Biochemist: The target is a SAM-dependent MTase RsmB/NOP-type domain-containing protein from an unclassified Psychrobacter.

Target sequence: MRTEEDIEQTALLQADILHNLWPQLKAGGYLLYVTCSILKQENVEQMQDFITHHNDAAVIEFTEACNWGIAQTIGRQCLPIDSESGDGFYYALLQKTAE

Starting nanobody, numbered sequentially along the chain: EVQLVESGGGLVQAGDSLRLSCTASGRTSGILVSAWFRQAPGKEREFVSVIFLPFGRTDYADSVRGRFSISADSAKNTVYLQMNSLKPEDTAVYYCAVIKPGGPAVVNIGVPAYHWGQGTQVTVSS

Here is the predicted structure of the unmutated complex.
């Protein structure tokens, strides 16, 4: 069972990883953010915070052919019900703005 | 486990075209990214092309941009690399690679873990 503190620590770890990876990306490069979580704190809220703090990050939207899962403000959330593993997955794609 | 089988490699002349295929089987649900890499003798494996499947986005290494094209046929679980205007420096073993999410409760951290195919040889003679 995950506590509120465990969720907060995971979200902070995710943020640290993103901040360390982003400078290594070339202009025009992509970052695919994927979690095995259904928690907004680890998923859409993480992406919203990242965009707020990185003016050079652009969200790449899913195509219309992608009708699975639940659209979020950023990214999409798959439900555990639709997965062989029983896991929920969250997906978002960012691109570093080109020069 | 997902299994990847590349095909379509061979020996061709400079200027020729070749189409590589990568067919995924086994646990193929959740594949988000399919990519091609290549490795010439004595060199490190290098990125060639990528397709972000649910996003409809493709990208290419500068050395192949305008000559190579990546595409997917989701009904066949197959990704293609169309290689046009081949040059001797394109000679390499070409590897198909995919990213699929890991097991439960795993935070996706750092460098993505690719699942790799066995590779297919492409040789371009002058």
């Amino acid at each position: 069972m995950r506590t509120e503190e465990d969720i907060e620590q995971t979200a902070l770890l995710q943020a640290d990883i993103l901040h360390n990876l982003w400078p290594q990306l070339k202009a025009g490069g992509y970052l695919l953010y994927v979690t095995c979580s259904i928690l907004k704190q680890e998923n859409v809220e993480q992406m919203q915070d990242f965009i707020t703090h990185h003016n050079d990050a652009a969200v790449i939207e899913f195509t219309e052919a992608c009708n699975w899962g639940i659209a979020q403000t950023i990214g999409r959330q798959c439900l555990p019900i639709d997965s062989e593993s029983g896991d929920g997955f969250y997906y978002a794609l960012l691109q570093k703005t080109a020069e | 486990e997902v299994q990847l089988v590349e095909s379509g490699g061979g020996l061709v002349q400079a200027g020729d075209s070749l189409r590589l295929s990568c067919t995924a089987s086994g646990r193929t649900s959740g594949i988000l990214v399919s990519a091609w890499f290549r490795q010439a003798p004595g060199k490190e494996r290098e990125f060639v092309s990528v397709i972000f499947l649910p996003f409809g986005r493709t990208d290419y290494a500068d050395s192949v941009r305008g000559r190579f094209s990546i595409s997917a046929d989701s009904a066949k679980n197959t990704v293609y690399l169309q290689m046009n205007s081949l040059k001797p420096e394109d000679t390499a073993v070409y590897y198909c690679a995919v990213i699929k999410p890991g097991g439960p409760a795993v935070v996706n951290i750092g460098v993505p873990a690719y699942h790799w195919g066995q590779g297919t040889q492409v040789t371009v003679s002058s």

Structural biologist: All structures and binding effects here are computed predictions, with no experimental measurements behind them.

Biochemist: The first trial puts asparagine in place of Val107, in the binder's CDR3. What happens?

Structural biologist: Val107 has no consistent contact with the target. Predicted binding is reduced, so the starting design remains our reference, the best so far. The variant cannot be placed reliably, and the contacts offer no explanation.

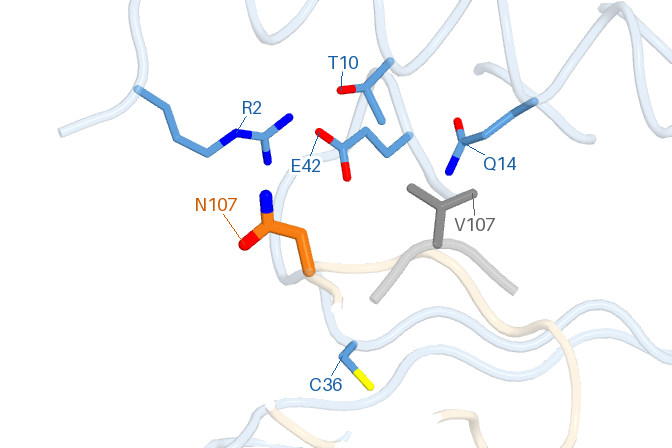
Asparagine (orange) in place of Val107 (gray), overlaid on the reference pose, with target residues including Thr10, Gln14 and Cys36 in blue. In every panel, a dashed line is a polar contact in that particular model; the discussion ignores those that don't recur across predictions.

Biochemist: What about histidine in place of Arg57, in CDR2?

Structural biologist: Arg57 rests against target Ile60. The substitution is expected to enhance affinity and becomes the reference. The binder shifts, and His57 keeps Ile60 while packing against and hydrogen-bonding to target Tyr30. A compact polar ring probably suits that tyrosine better than a long, flexible chain.

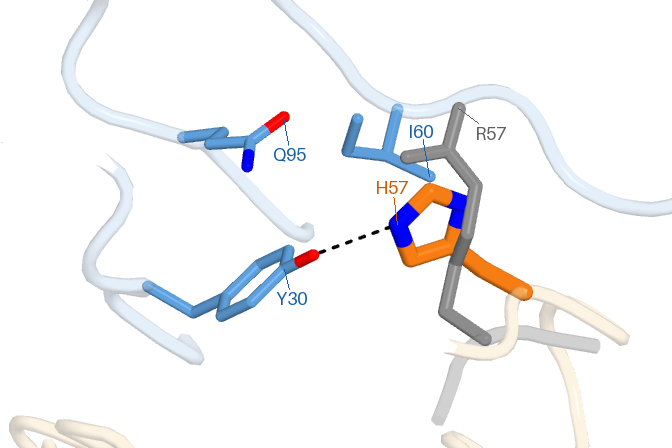
Histidine in place of Arg57, with target Tyr30, Ile60 and Gln95.

Biochemist: Next come tyrosine in place of Leu32 in CDR1 and, in CDR3, asparagine in place of Gly103, proline in place of Ala105 and histidine in place of Asn108.

Structural biologist: Binder Leu32 meets the target's Leu32 and Tyr91, and Ala105 shares a backbone hydrogen bond with target Leu32. The other two only graze the surface. Predicted affinity decreases, and the set is dropped. No dependable pose emerges. Proline might disturb the backbone pairing, but no substitution can be blamed individually.

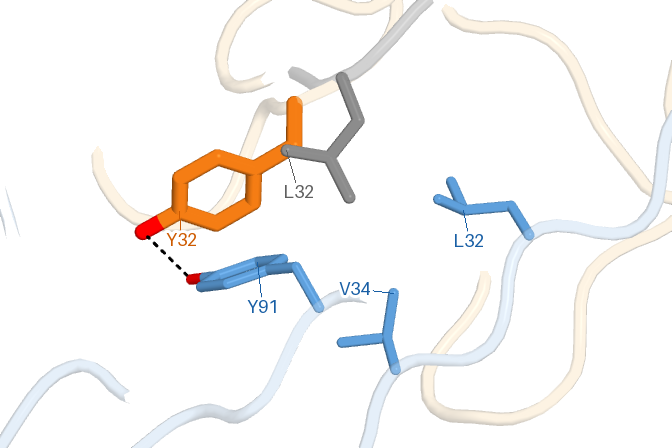
Tyrosine in place of binder Leu32, with target Leu32, Val34 and Tyr91.

Biochemist: And arginine in place of Phe52, in CDR2?

Structural biologist: Phe52 lies against Tyr30 and Leu93 on the target's strands. This variant is predicted to bind far worse and is discarded. Its placement is uncertain, but a charged group is probably a poor replacement for a ring on that hydrophobic patch.

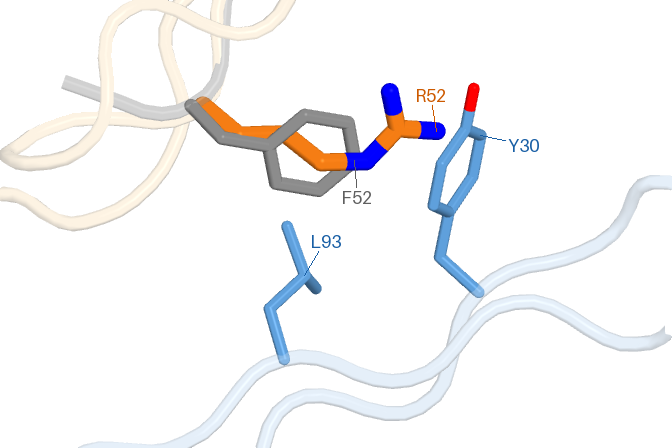
Arginine in place of Phe52, overlaid on the reference pose, with target Tyr30 and Leu93.

Biochemist: How does phenylalanine in place of Asp59 fare, in the same loop?

Structural biologist: Asp59 touches target Tyr30 and hydrogen-bonds to it. Predicted binding is greatly reduced, so aspartate stays. The new contacts are unresolved. Phenylalanine cannot make that hydrogen bond, and its bulk may crowd the tyrosine.

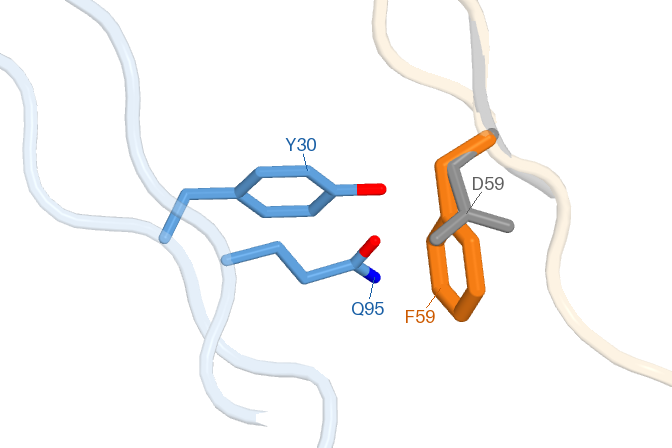
Phenylalanine in place of Asp59, overlaid on the reference pose, with target Tyr30 and Gln95.

Biochemist: What of valine in place of His57, together with leucine in place of Pro104 in CDR3?

Structural biologist: His57 engages target Tyr30 and Ile60, while Pro104 sits against target Tyr33. The pair is expected to reduce affinity and is not kept. Val57 touches target Tyr30 and Leu93, but the hydrogen bonds to Tyr30 from binder positions 57 and 59 disappear, and Leu104 only brushes Tyr33. Other contacts rearrange too, so the lost bonds are just one plausible cause.

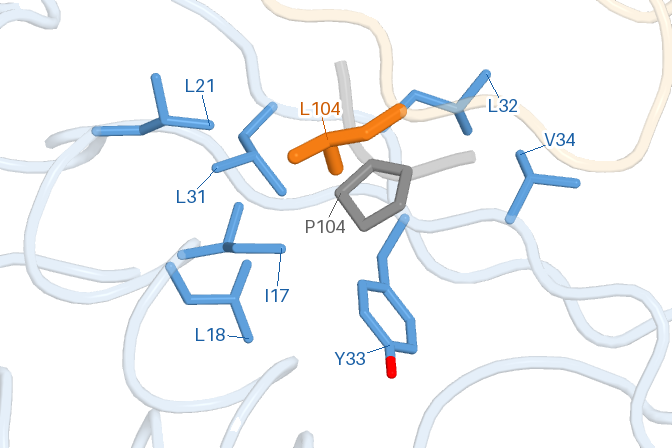
Leucine in place of Pro104, with target residues including Leu32, Tyr33 and Val34.

Biochemist: And leucine in place of Gly102, in CDR3?

Structural biologist: Gly102 makes no lasting target contact. Predicted binding is essentially unchanged, and the reference stands. Leucine finds no partner either, which probably explains why its extra hydrophobic surface adds nothing.

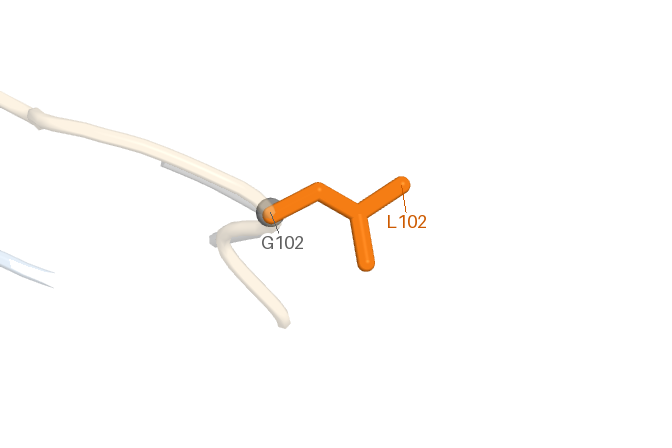
Leucine in place of Gly102, with no target residue near enough to show.

Biochemist: The next trial combines serine in place of Val33, leucine in place of Phe52, leucine in place of Phe55 and leucine in place of Gly56.

Structural biologist: Val33, in CDR1, skims target Leu32, and Gly56 skims Thr63. Phe52 covers target Tyr30 and Leu93. Phe55 nestles among target Leu32, Phe62, Tyr91, Ala92 and Leu93, with a backbone hydrogen bond to Thr63. Predicted affinity decreases sharply, and nothing carries forward. There is no trustworthy pose. Losing both CDR2 rings may leave hydrophobic surface poorly covered, though the effects cannot be separated.

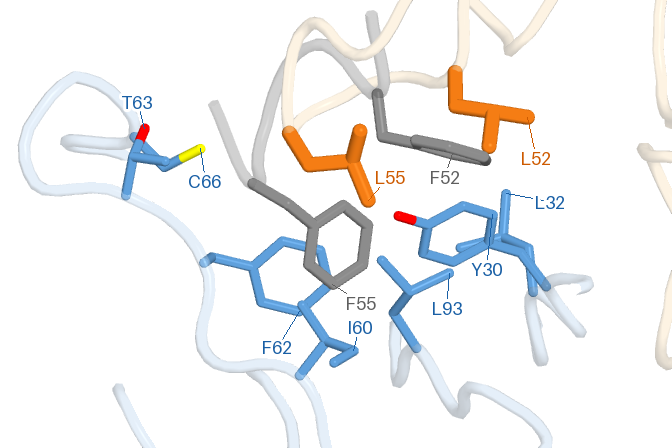
Leucine in place of both Phe55 and Phe52, with target residues including Tyr30, Leu32, Phe62 and Leu93.

Biochemist: What does serine in place of His57 do?

Structural biologist: His57 spans target Tyr30 and Ile60, hydrogen-bonding to the tyrosine. Serine is predicted to bind far worse, so histidine remains. The variant's geometry is unclear, but a small hydroxyl side chain probably lacks the reach. Compared with arginine, valine and serine, histidine seems best at combining packing with a well-placed hydrogen bond.

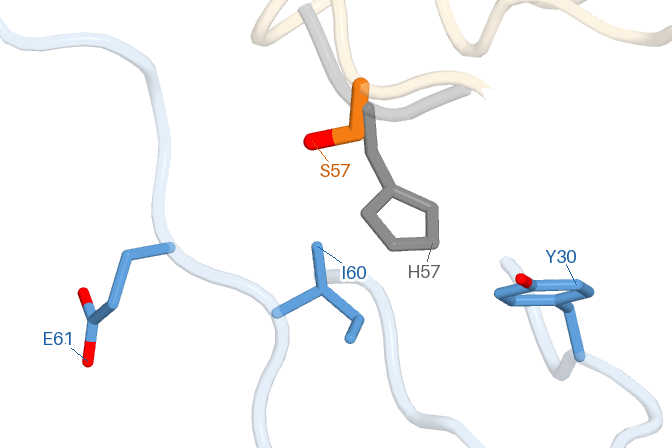
Serine in place of His57, overlaid on the reference pose, with target Tyr30, Ile60 and Glu61.

Biochemist: How about tryptophan in place of Phe55, with isoleucine in place of Val106 in CDR3?

Structural biologist: Phe55 occupies the patch around target Phe62 and Leu93, and Val106 touches target Leu21 and Leu25. Predicted affinity increases greatly, making this the reference. Trp55 keeps the old packing partners and adds target Ile60, while the backbone bond to Thr63 passes to binder Pro54. Ile106 reaches the target's helical Ile17, Leu18 and Leu21, plus Leu31 and Tyr33 on a strand. Both larger side chains may fill hydrophobic space more fully, but their shares are unknown.

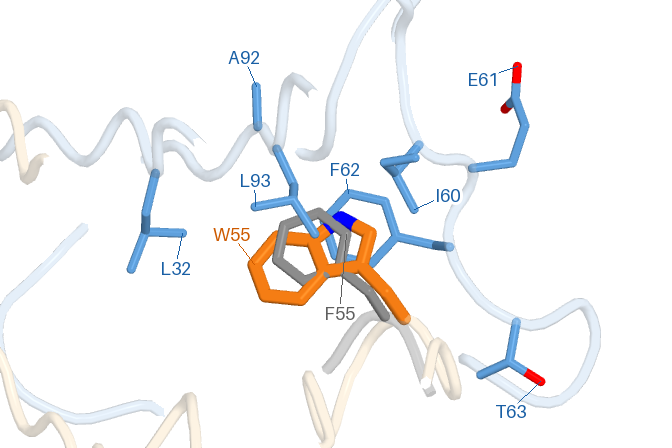
Tryptophan in place of Phe55, with target residues including Leu32, Ile60, Phe62 and Leu93.

Biochemist: And aspartate in place of Gly110, in CDR3?

Structural biologist: Gly110 has no regular partner on the target. Predicted binding is about the same, so glycine stays. Asp110 does form a salt bridge with target Lys26, but the cost of taking water away from the charges may cancel the benefit.

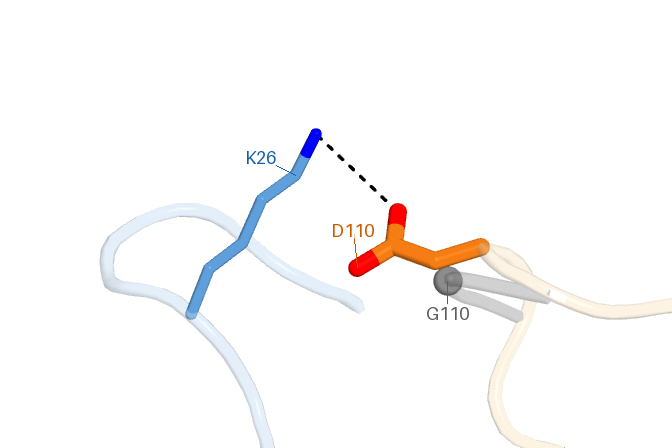
Aspartate in place of Gly110, with target Lys26.

Biochemist: Now take glutamate in place of Leu32, leucine in place of Gly102, proline in place of Ala105 and glutamate in place of Gly110.

Structural biologist: Binder Leu32 contacts target Leu32 and Tyr91, Ala105 now pairs its backbone with target Val34, and neither glycine holds a contact. The combination is expected to reduce affinity greatly and is set aside. The pose moves, and Pro54 loses its bond to target Thr63. Glu32, Leu102 and Glu110 find no stable partners, while Pro105 touches target Cys36 without the Val34 bond. Lost hydrophobic packing and proline's lack of an amide hydrogen could both contribute.

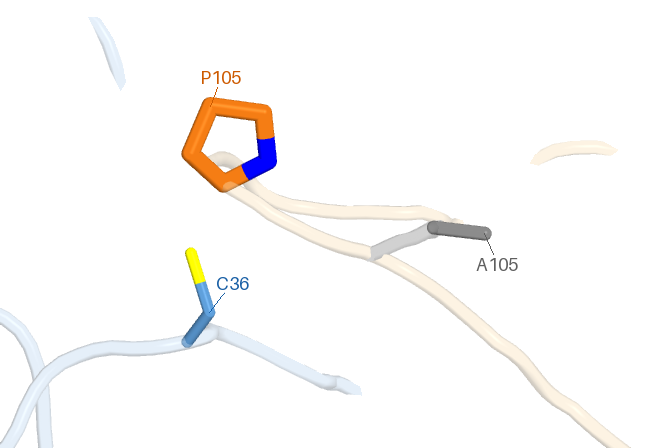
Proline in place of Ala105, with the earlier binder overlaid on the new pose beside target Cys36.

Biochemist: What happens with alanine in place of Pro101, in CDR3?

Structural biologist: Pro101 lightly touches target Leu32 and Val34. Predicted binding is reduced, leaving the reference as it was. Alanine only grazes target Tyr91. Such faint contacts explain little, though proline may help shape the loop.

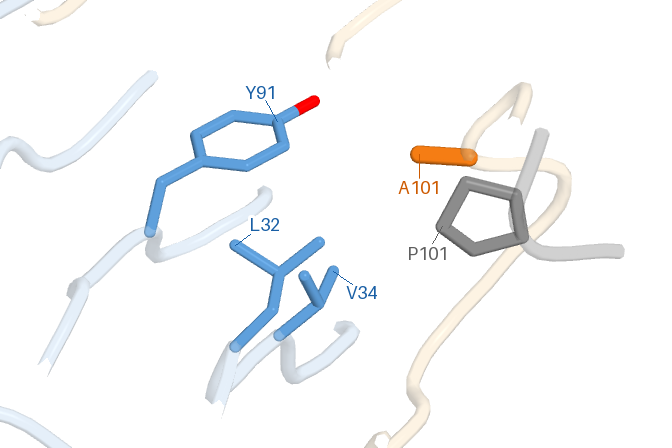
Alanine in place of Pro101, with target Leu32, Val34 and Tyr91.

Biochemist: And methionine in place of Ala105?

Structural biologist: Ala105 makes that backbone hydrogen bond with target Val34. Predicted binding is improved, and methionine joins the reference. It keeps the same bond without a clear new contact, so the gain is not explained by what it touches.

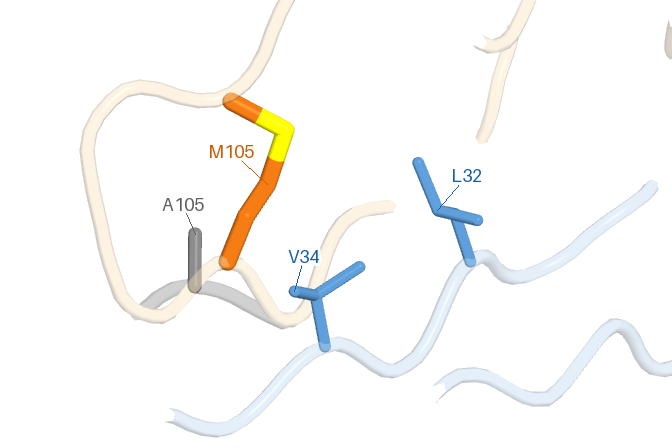
Methionine in place of Ala105, with target Leu32 and Val34.

Biochemist: In CDR2, what about leucine in place of Pro54 with phenylalanine in place of Trp55?

Structural biologist: Pro54 meets target Phe62 and Trp68 and bonds to the Thr63 backbone. Trp55 fills its patch, extending to target Ile60 and Glu61. This pair is predicted to bind worse and is dropped. Leu54 lies against target Trp68 and Tyr91, while Phe55 takes over the Thr63 bond but loses Ile60 and Glu61. The smaller ring may be responsible, although this trial does not isolate it.

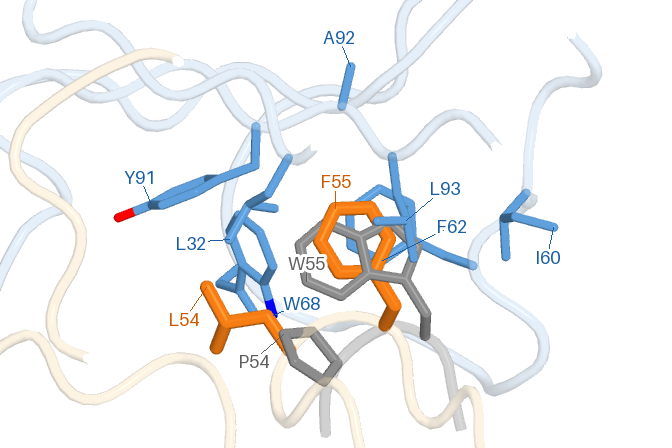
Phenylalanine in place of Trp55 and leucine in place of Pro54, with target residues including Ile60, Phe62, Trp68 and Tyr91.

Biochemist: Then come leucine in place of Pro54, glutamine in place of Pro101, serine in place of Pro104 and valine in place of Ile109.

Structural biologist: Pro54 has the contacts just described. In CDR3, Pro101 brushes target Val34, Pro104 touches Cys36, and Ile109 rests on target Tyr30 and Leu32, pairing backbones with Tyr30. Predicted affinity increases, and all four enter the reference.

Leu54 again meets target Trp68 and Tyr91. Gln101 packs against target Val34, Phe89 and Tyr91, hydrogen-bonding to the last. Ser104 touches target Thr35 and bonds to the Cys36 backbone. Val109 keeps only the Tyr30 contacts, and binder Met105 gains packing against Val34. The new hydrogen bonds may help secure CDR3, but the credit belongs to the set.

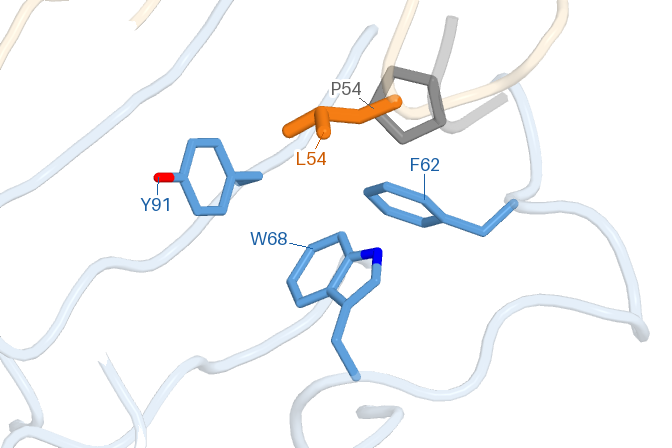
Leucine in place of Pro54, with target Phe62, Trp68 and Tyr91.

Biochemist: How does tyrosine in place of Trp55 compare?

Structural biologist: Trp55 contacts target Leu32, Ile60, Phe62, Tyr91, Ala92 and Leu93. Tyrosine is expected to reduce affinity, so tryptophan stays. Tyr55 hydrogen-bonds to the backbone of target Tyr91, Ala92 and Leu93 and touches Glu61, but stops packing against Leu32, Ile60 and Tyr91. Those bonds apparently cannot make up for tryptophan's broad hydrophobic coverage.

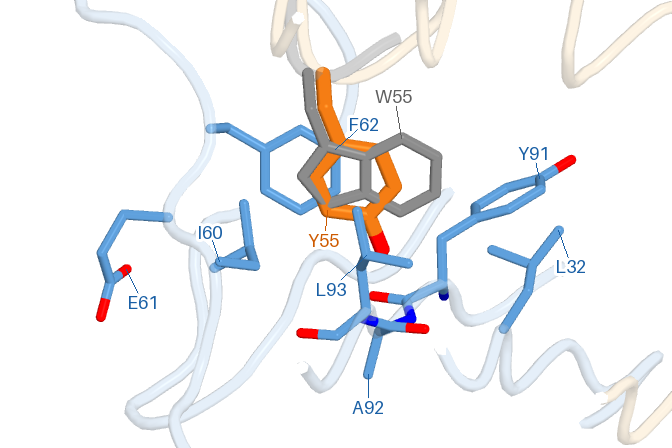
Tyrosine in place of Trp55, with target residues including Ile60, Phe62, Tyr91, Ala92 and Leu93.

Biochemist: And histidine in place of Ile106?

Structural biologist: Ile106 sits between the target's helix, at Gln14, Ile17, Leu18 and Leu21, and its strand, at Leu31 and Tyr33. Predicted affinity decreases steeply, and isoleucine is retained. His106 merely skims target Gln14 and Val34. Nearby, binder Gln101 loses its Val34 packing, and Ser104 and Met105 lose their hydrogen bonds. A polar ring probably fits this greasy groove badly and unsettles the surrounding loop.

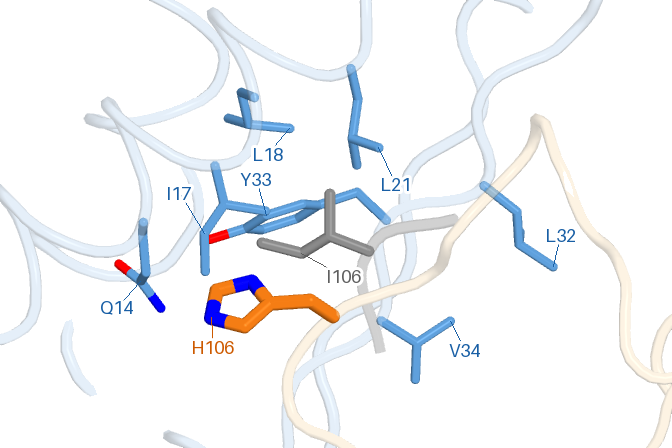
Histidine in place of Ile106, with target residues including Gln14, Ile17, Leu18, Leu21 and Tyr33.

Biochemist: Which design is best overall?

Structural biologist: The last reference, which is predicted to bind far better than the start and has a confidently modelled interface. It carries Leu54, Trp55, His57, Gln101, Ser104, Met105, Ile106 and Val109.

Final sequence: EVQLVESGGGLVQAGDSLRLSCTASGRTSGILVSAWFRQAPGKEREFVSVIFLLWGHTDYADSVRGRFSISADSAKNTVYLQMNSLKPEDTAVYYCAVIKQGGSMIVNVGVPAYHWGQGTQVTVSS

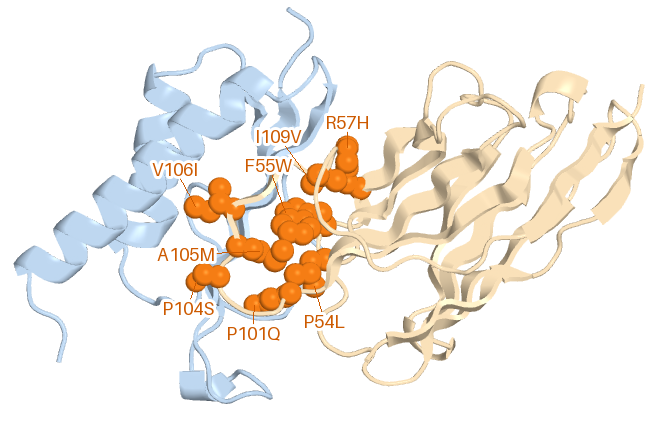
The final complex, with the target pale blue, the binder pale orange and side chains that differ from the start as orange spheres.

Biochemist: So what does this target want from a binder?

Structural biologist: The predictions favor two hydrophobic anchors: tryptophan at binder position 55, beside target Phe62 and Leu93, and isoleucine at 106, between helix and strand. Around target Tyr30, they favor the binder's aromatic Phe52 and hydrogen-bonding His57 and Asp59. Binder Met105, Val107 and Val109 pair their backbones with target Val34, Leu32 and Tyr30, and binder Leu32 adds nonpolar packing. Leu54, polar Gln101 and Ser104, and Val109 are supported only as a group.

The predictions argue against charge at 52, a polar ring at 106, smaller side chains at 55 or 57, and a bulky nonpolar one at 59. Proline at 105 and charge at 32 are suspect, though seen only in combinations. Leucine at 102 and a salt bridge from 110 bring no predicted gain.